# Fitting a nanobody to a Bacillaceae DNA-packaging protein

The site on this Bacillaceae DNA-packaging protein poses a problem of mixed chemistry. Its helices and loops set acidic and basic side chains beside aromatic and aliphatic ones, so a binder must cover nonpolar surface while leaving charges paired or solvated.

Target sequence: MLDLDRIKGHLRIPHNLEDTEIQDYLDFAKQDVIEAVFDSQDPNLDMPKLEEDKLYQRAVIMLTTYYYENRMAISEVSQHESPFSVTHAIQTLRAHRDRYLCD

Starting nanobody: QVQLVESGGGLVQAGDSLRLSCAASGRTFDDYDYAWFRQAPGKEREFVAAIEWTGANTYYADSVRGRFTISKDNAKNTVNLRMNSLKSEDTAIYYCAAGIIVLLRGEPRFDGFEYWGQGTQVTVSS

In silico complex, binder last:
Amino acid sequence: MLDLDRIKGHLRIPHNLEDTEIQDYLDFAKQDVIEAVFDSQDPNLDMPKLEEDKLYQRAVIMLTTYYYENRMAISEVSQHESPFSVTHAIQTLRAHRDRYLCD
Amino acid sequence: QVQLVESGGGLVQAGDSLRLSCAASGRTFDDYDYAWFRQAPGKEREFVAAIEWTGANTYYADSVRGRFTISKDNAKNTVNLRMNSLKSEDTAIYYCAAGIIVLLRGEPRFDGFEYWGQGTQVTVSS
Repeated sequence: MLDLDRIKGHLRIPHNLEDTEIQDYLDFAKQDVIEAVFDSQDPNLDMPKLEEDKLYQRAVIMLTTYYYENRMAISEVSQHESPFSVTHAIQTLRAHRDRYLCD
Repeated sequence: QVQLVESGGGLVQAGDSLRLSCAASGRTFDDYDYAWFRQAPGKEREFVAAIEWTGANTYYADSVRGRFTISKDNAKNTVNLRMNSLKSEDTAIYYCAAGIIVLLRGEPRFDGFEYWGQGTQVTVSS
């Protein structure tokens, strides 16, 4: 399960001072990946199955990391992953999206 | 892996209409978002229009909104750009591109297009 504690572990954040902000980034990332992979009008999404998918989790982690590392607009140097890494994950999820739709 | 071939460019007069077509081939046509970009002499390549893989959402640069229409034909594996009310400023090489439109905090990004066609020249004379 991909939750705040797992994200903080990935980002190596040992404190709780930013928990609300990191949770917001995680929620945004989940929504942005879902909207990129599925039709927003599709009522048949199997969320438990999607949330356990390792590629979905990786795409969400990459995007959450990007939001967190770029949260300060004044930074001129960014330590973020390539957008093509996220786009390749999204393309692969689209190719398999039938796996995550209910019958 | 998708291959893209543009067609439909040419010389037209200001005020004319023109239709560009992009033939996509490969096993994954339905899995990509598509876009048109253009590059005028001495300028950087710029975004023109995009269509999401479902066809449900389209996006346009401000300079072409209301004049250009992007569409898909999934049966023919083509992406089309209908250009009305052409201006001399529309003169450019037009490129078809395939990739992914990602919403970053709700804002679409057009820097995820990995596959590109060779381009087709559109020249608009006054």

Numbering is sequential along each chain, without an antibody scheme. All structures and binding outcomes are computed, not measured. Each trial makes replacements in the nanobody and is compared with the template, the best design so far.

## 1. D33S/G99S

D33 in CDR1 forms a salt bridge with target R94, which G99 in CDR3 only grazes. Predicted binding is reduced. The variant cannot be placed reliably on the target, plausibly because neutral serine gives up the charge pair.

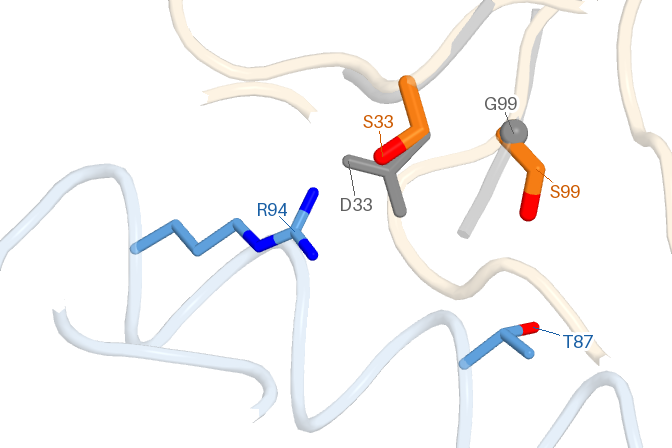
D33S/G99S overlaid on the template pose near target T87 and R94, with old side chains gray, new ones orange and target residues blue. Each close-up shows one of several predicted models, with close polar atoms joined by dashes; some don't hold up in repeat predictions, and the text doesn't count them.

## 2. I101L/L103P/F113Y

In CDR3, I101 has no steady partner, L103 brushes target D32, E35 and Y67, and F113 skims target F84. The combination is predicted to be damaging. No dependable pose emerges, leaving the cause unresolved.

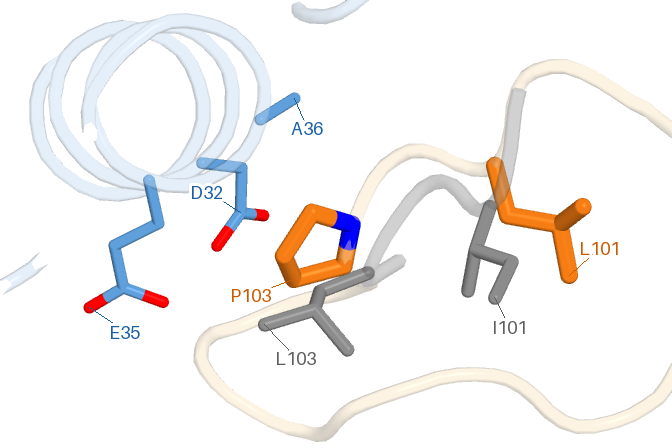
L103P and I101L with target D32, E35 and A36.

## 3. D31F/D33T

D31 in CDR1 rests against target A95 and hydrogen-bonds through its backbone to target R94, the partner of binder D33. Predicted affinity falls. The binding geometry is uncertain, and losing the salt bridge is again a possible cause.

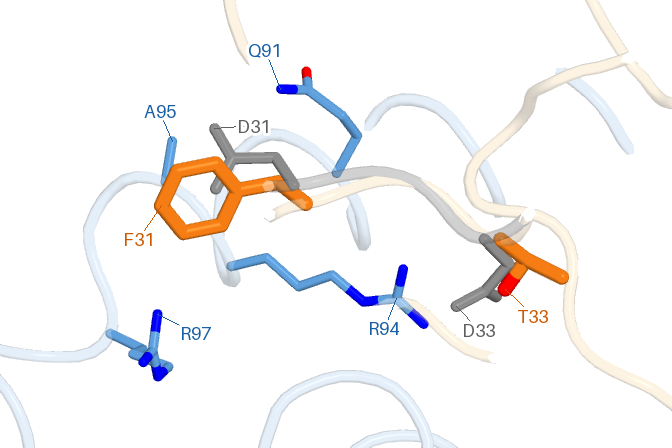
D31F/D33T overlaid on the template pose near target R94 and A95.

## 4. D33Y/I100S/F113L

I100 in CDR3 lies against target T87, I90, Q91 and R94; D33 pairs with that arginine, and F113 grazes target F84. The variant is expected to be a weaker binder. It finds no clear placement, perhaps because both charge pairing and nonpolar packing suffer.

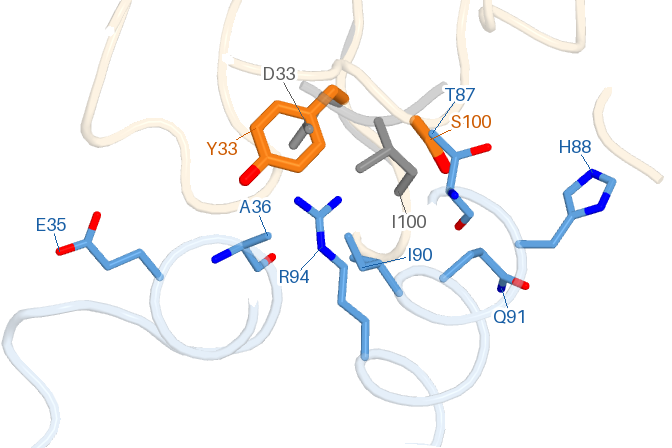
I100S and D33Y overlaid on the template pose near target T87, I90 and R94.

## 5. L104T

L104 in CDR3 nestles against target Y66 and Y67. This single replacement is predicted to be damaging. Its contacts cannot be assigned, but shorter, more polar threonine probably covers the aromatic rings less well.

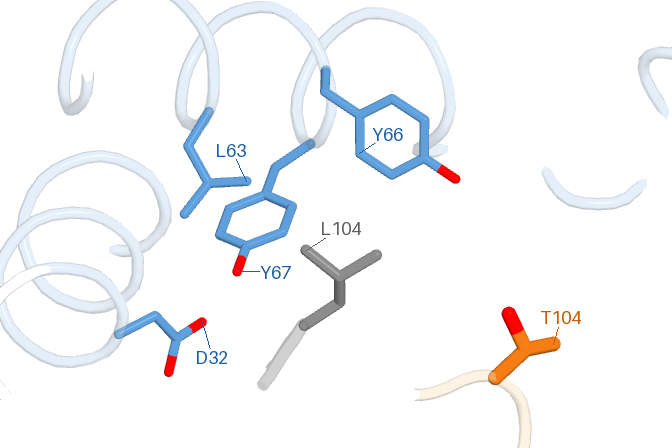
L104T overlaid on the template pose near target Y66 and Y67.

## 6. A56G/I101W/E114D

A56 in CDR2 and I101 lack steady contacts, while E114 in CDR3 touches target F84 and hydrogen-bonds to target H88. Predicted binding is reduced, so the starting design remains the template. Without a trustworthy pose, tryptophan's bulk and aspartate's shorter reach are only candidate explanations.

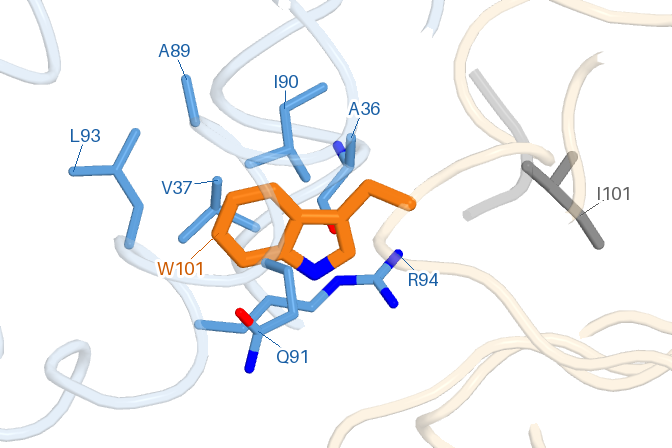
I101W overlaid on the template pose near target A36, I90 and R94.

## 7. D31E/L103P

D31 contacts target R94 and A95, while L103 only brushes target D32, E35 and Y67. Predicted affinity rises, and this variant becomes the template.

E31 keeps the old contacts and adds a hydrogen bond to target Q91, likely through its longer reach. P103 settles against target D32, A36 and I90, and its ring may stiffen the loop. Neither earns the credit alone, and the same proline was part of the unfavorable combination in trial 2.

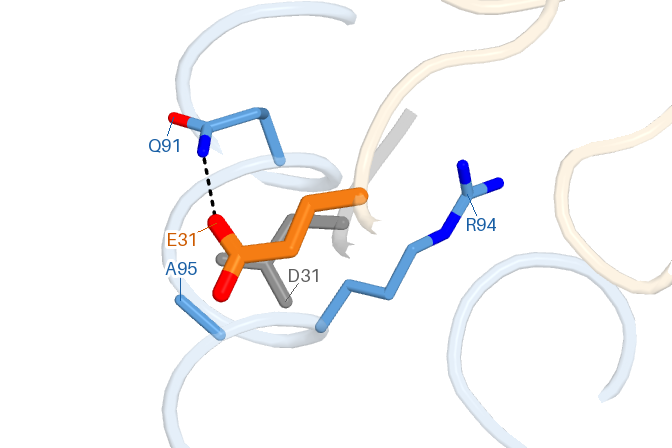
D31E with target Q91, R94 and A95.

## 8. A56R

A56 in CDR2 makes no lasting contact with the target. The replacement is predicted to be advantageous and is carried forward. R56 forms a salt bridge with target D39 and leans on target Q41. A long, positive side chain apparently reaches an acidic loop that alanine cannot.

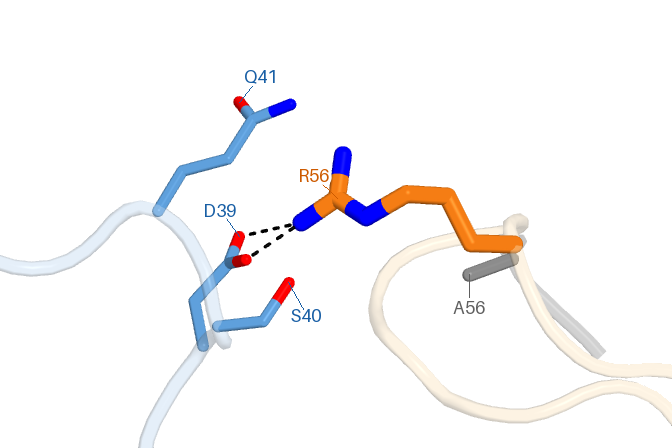
A56R with target D39, S40 and Q41.

## 9. E31Q/D33E/I100L

E31 hydrogen-bonds to target Q91, D33 pairs with target R94, and I100 covers target T87, I90 and Q91. Predicted affinity falls sharply, and no reliable pose remains. Each replacement is conservative, which suggests that this helix face is sensitive to exact length, branching or charge.

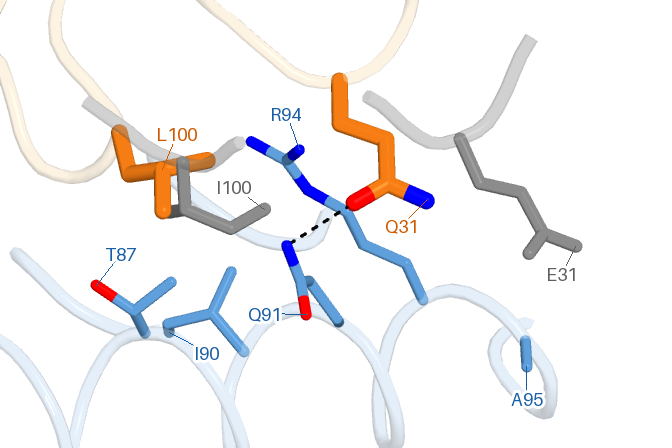
I100L and E31Q with target T87, I90, Q91 and R94.

## 10. I100W

I100 sits on target T87, I90 and Q91. The variant is expected to be a much weaker binder.

W100 contacts target A36, L63, V86, T87 and I90 and hydrogen-bonds to the backbone of target P83. Binder D111 also gains a hydrogen bond, but W53, P103 and L104 lose contact with target D39, I90 and Y66, respectively. The large indole seems to make room at its neighbors' expense.

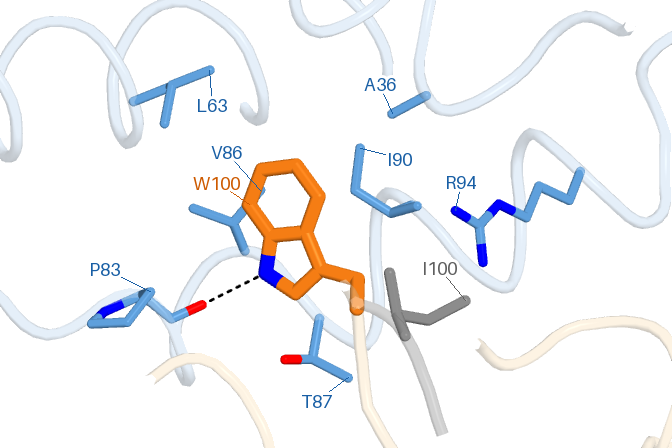
I100W with target A36, L63, P83, V86, T87 and I90.

## 11. I100A/V102Y

I100 covers target T87, I90 and Q91, while nearby V102 skims target P83 and T87. Predicted binding is reduced.

Y102 lies against target L63, P83 and T87, but A100 and E31 both lose target Q91, and P103 leaves target A36 and I90. The added aromatic packing, even with new hydrogen bonds from binder R105, apparently does not compensate.

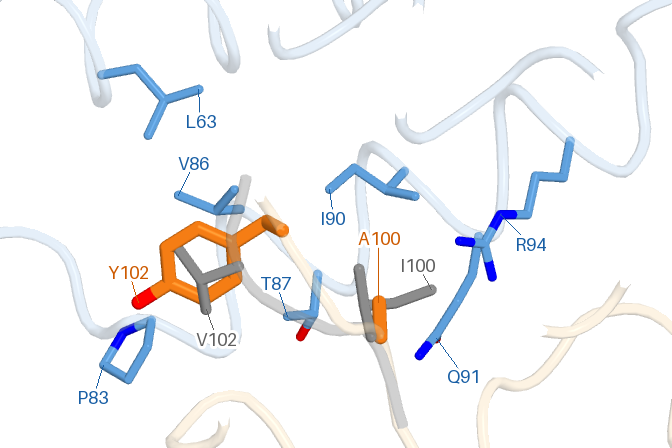
I100A/V102Y with target L63, P83, T87, I90 and Q91.

## 12. I101L/G112L

I101 has no steady partner, and G112 in CDR3 lightly touches target P83, F84 and T87. The pair is predicted to be damaging.

L101 grazes target A36, while L112 meets target P83 and V86 and makes a backbone hydrogen bond to target T87. Binder W53 loses target F38 and D39, however, suggesting that the local gain disturbs CDR2.

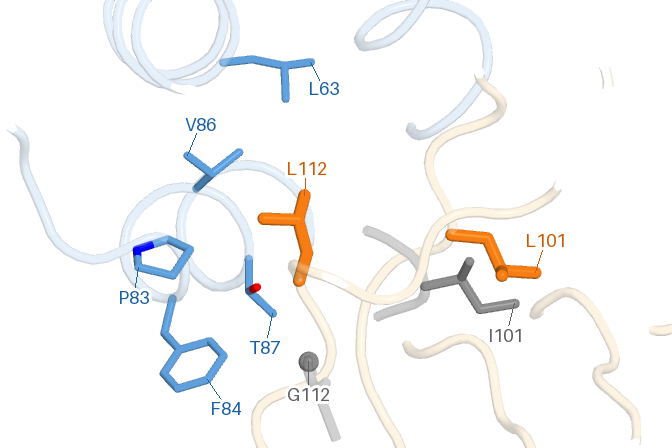
G112L and I101L with target P83, V86 and T87.

## 13. R109T/G112I

R109 in CDR3 brushes target Y66, V77 and S78, and G112 skims target P83, F84 and T87. Predicted affinity falls steeply.

The nanobody shifts, leaving T109 without a steady partner, I112 just touching target T87, and P103 parted from target A36 and I90. The β-branched side chains may distort the loop.

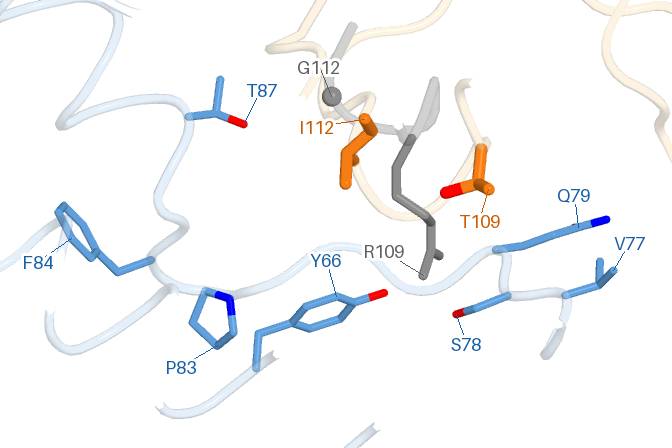
R109T/G112I with target Y66, V77, S78 and T87.

## 14. F113H

F113 makes only glancing contact with target F84. The variant is expected to be a weaker binder. H113 engages that ring more fully, but binder E114 loses both its contact there and its hydrogen bond to target H88. These losses may outweigh the hydrogen bonds gained by binder R105 and D111.

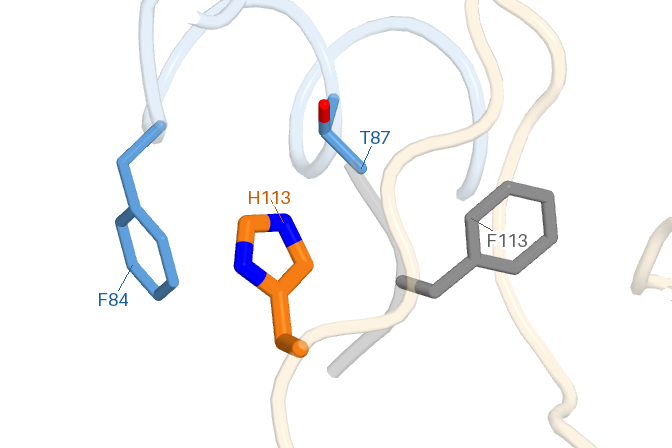
F113H with target F84 and T87.

## 15. E31V/D33Q

E31 hydrogen-bonds to target Q91, and D33 pairs with target R94. Predicted binding is greatly reduced. No credible pose is found, consistent with valine lacking a polar side chain and glutamine lacking a charge.

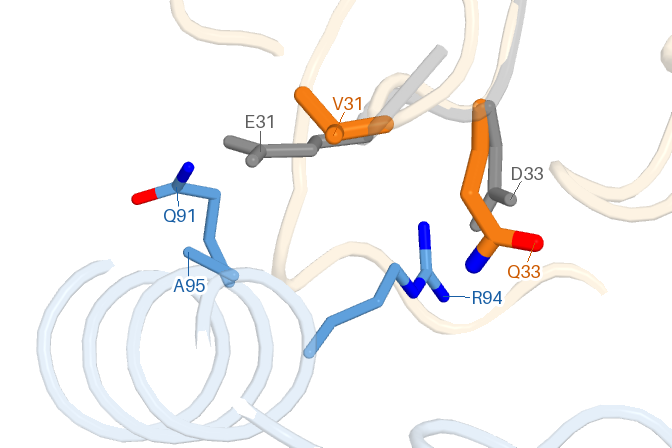
E31V/D33Q overlaid on the template pose near target Q91, R94 and A95.

## 16. G112A

G112 passes close to target P83, F84 and T87. Predicted affinity falls. A112 adds no firm contact, and binder P103 loses target I90. Since even a methyl group is unfavorable, glycine's small size or backbone freedom probably matters.

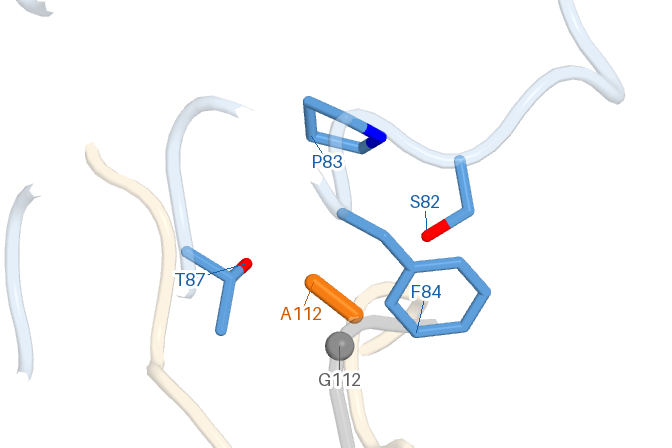
G112A with target P83, F84 and T87.

## 17. D111W/F113M

Both CDR3 residues graze target F84, and D111 also brushes target P83. The replacements are predicted to be highly damaging.

The pose moves: W111 rests on target Q79, M113 has no steady partner, and P103 leaves target A36 and I90. Accommodating tryptophan may pull the loop out of position.

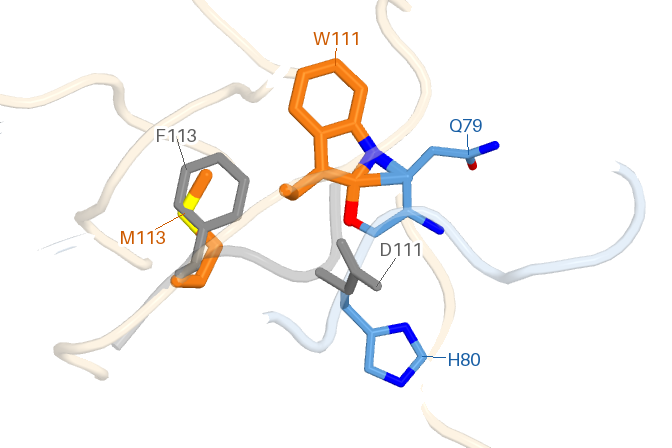
D111W/F113M near target Q79 and H80, with the template overlaid on the new pose.

## 18. I101Q/P103Y/R105Y

I101 lacks a steady contact, and P103 touches target D32, A36 and I90. R105, also in CDR3, lies on target F28 and makes a backbone hydrogen bond to target Y67. Predicted binding is improved, and all three replacements enter the template.

Q101 skims target A36 and R94, while Y103 covers target D32, E35 and A36. Y105 fits against target F28, Y67 and V77, with backbone hydrogen bonds to target D32 and Y67. The backbone of binder G106 also bonds to target D32, although E114 loses its contacts. Tyrosine plausibly suits this aromatic patch better than arginine, but the individual contributions are not separated.

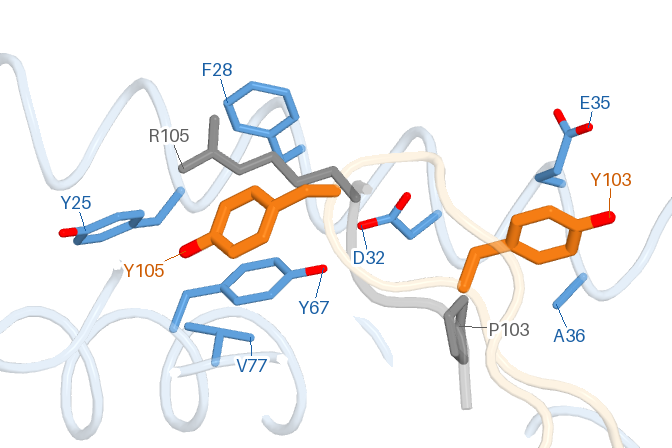
R105Y and P103Y with target F28, D32, E35, A36, Y67 and V77.

## 19. Q101G/Y103G/R109F

Q101 brushes target A36 and R94, Y103 covers target D32, E35 and A36, and R109 now hydrogen-bonds to the backbone of target H80. The variant is expected to be a far weaker binder. Its placement is unresolved; the glycines probably remove packing and loosen the loop, while phenylalanine's side chain cannot donate a hydrogen bond.

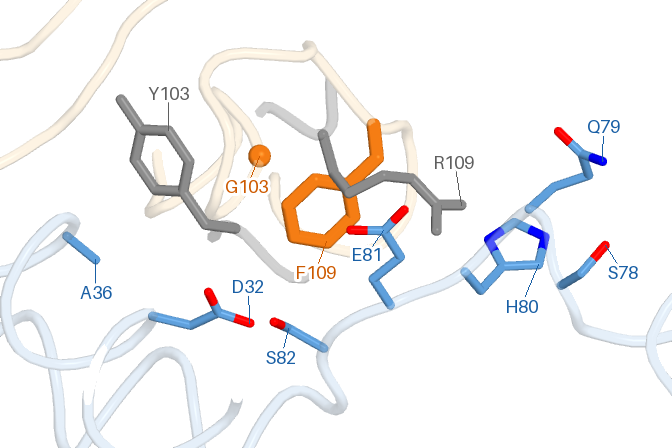
Y103G and R109F with target D32, A36 and H80.

## The resulting design

The best design is that of trial 18, carrying D31E/A56R/I101Q/L103Y/R105Y. Its predicted binding is greatly improved over the start, and its interface is modelled with confidence.

Final sequence: QVQLVESGGGLVQAGDSLRLSCAASGRTFDEYDYAWFRQAPGKEREFVAAIEWTGRNTYYADSVRGRFTISKDNAKNTVNLRMNSLKSEDTAIYYCAAGIQVYLYGEPRFDGFEYWGQGTQVTVSS

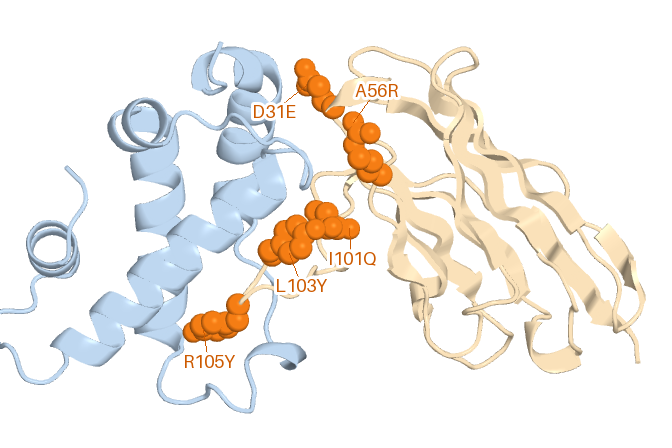
The final complex, with the target pale blue, the binder pale orange and side chains that differ from the start as orange spheres.

## What this target wants from a binder

The predictions favor matched polar groups in CDR1 and CDR2: E31 reaching target Q91, D33 pairing with target R94, and R56 pairing with target D39. Binder W53 adds aromatic packing against target R94 and R97. Every variant lacking D33 fares worse, although each also carries other replacements.

In CDR3, they favor medium-sized nonpolar side chains, with I100 on the helix around target I90 and L104 on target Y66 and Y67. Tyrosines at binder positions 103 and 105, supported only as a set with Q101, extend the packing toward target A36 and F28. Hydrogen bonds tie the loop backbone to target D32, and binder R109 and D111 to target H80 and S82.

The predictions argue against tryptophan at binder position 100, threonine at 104, histidine at 113 and added bulk at G112. New local contacts often bring no predicted benefit when established ones are lost elsewhere.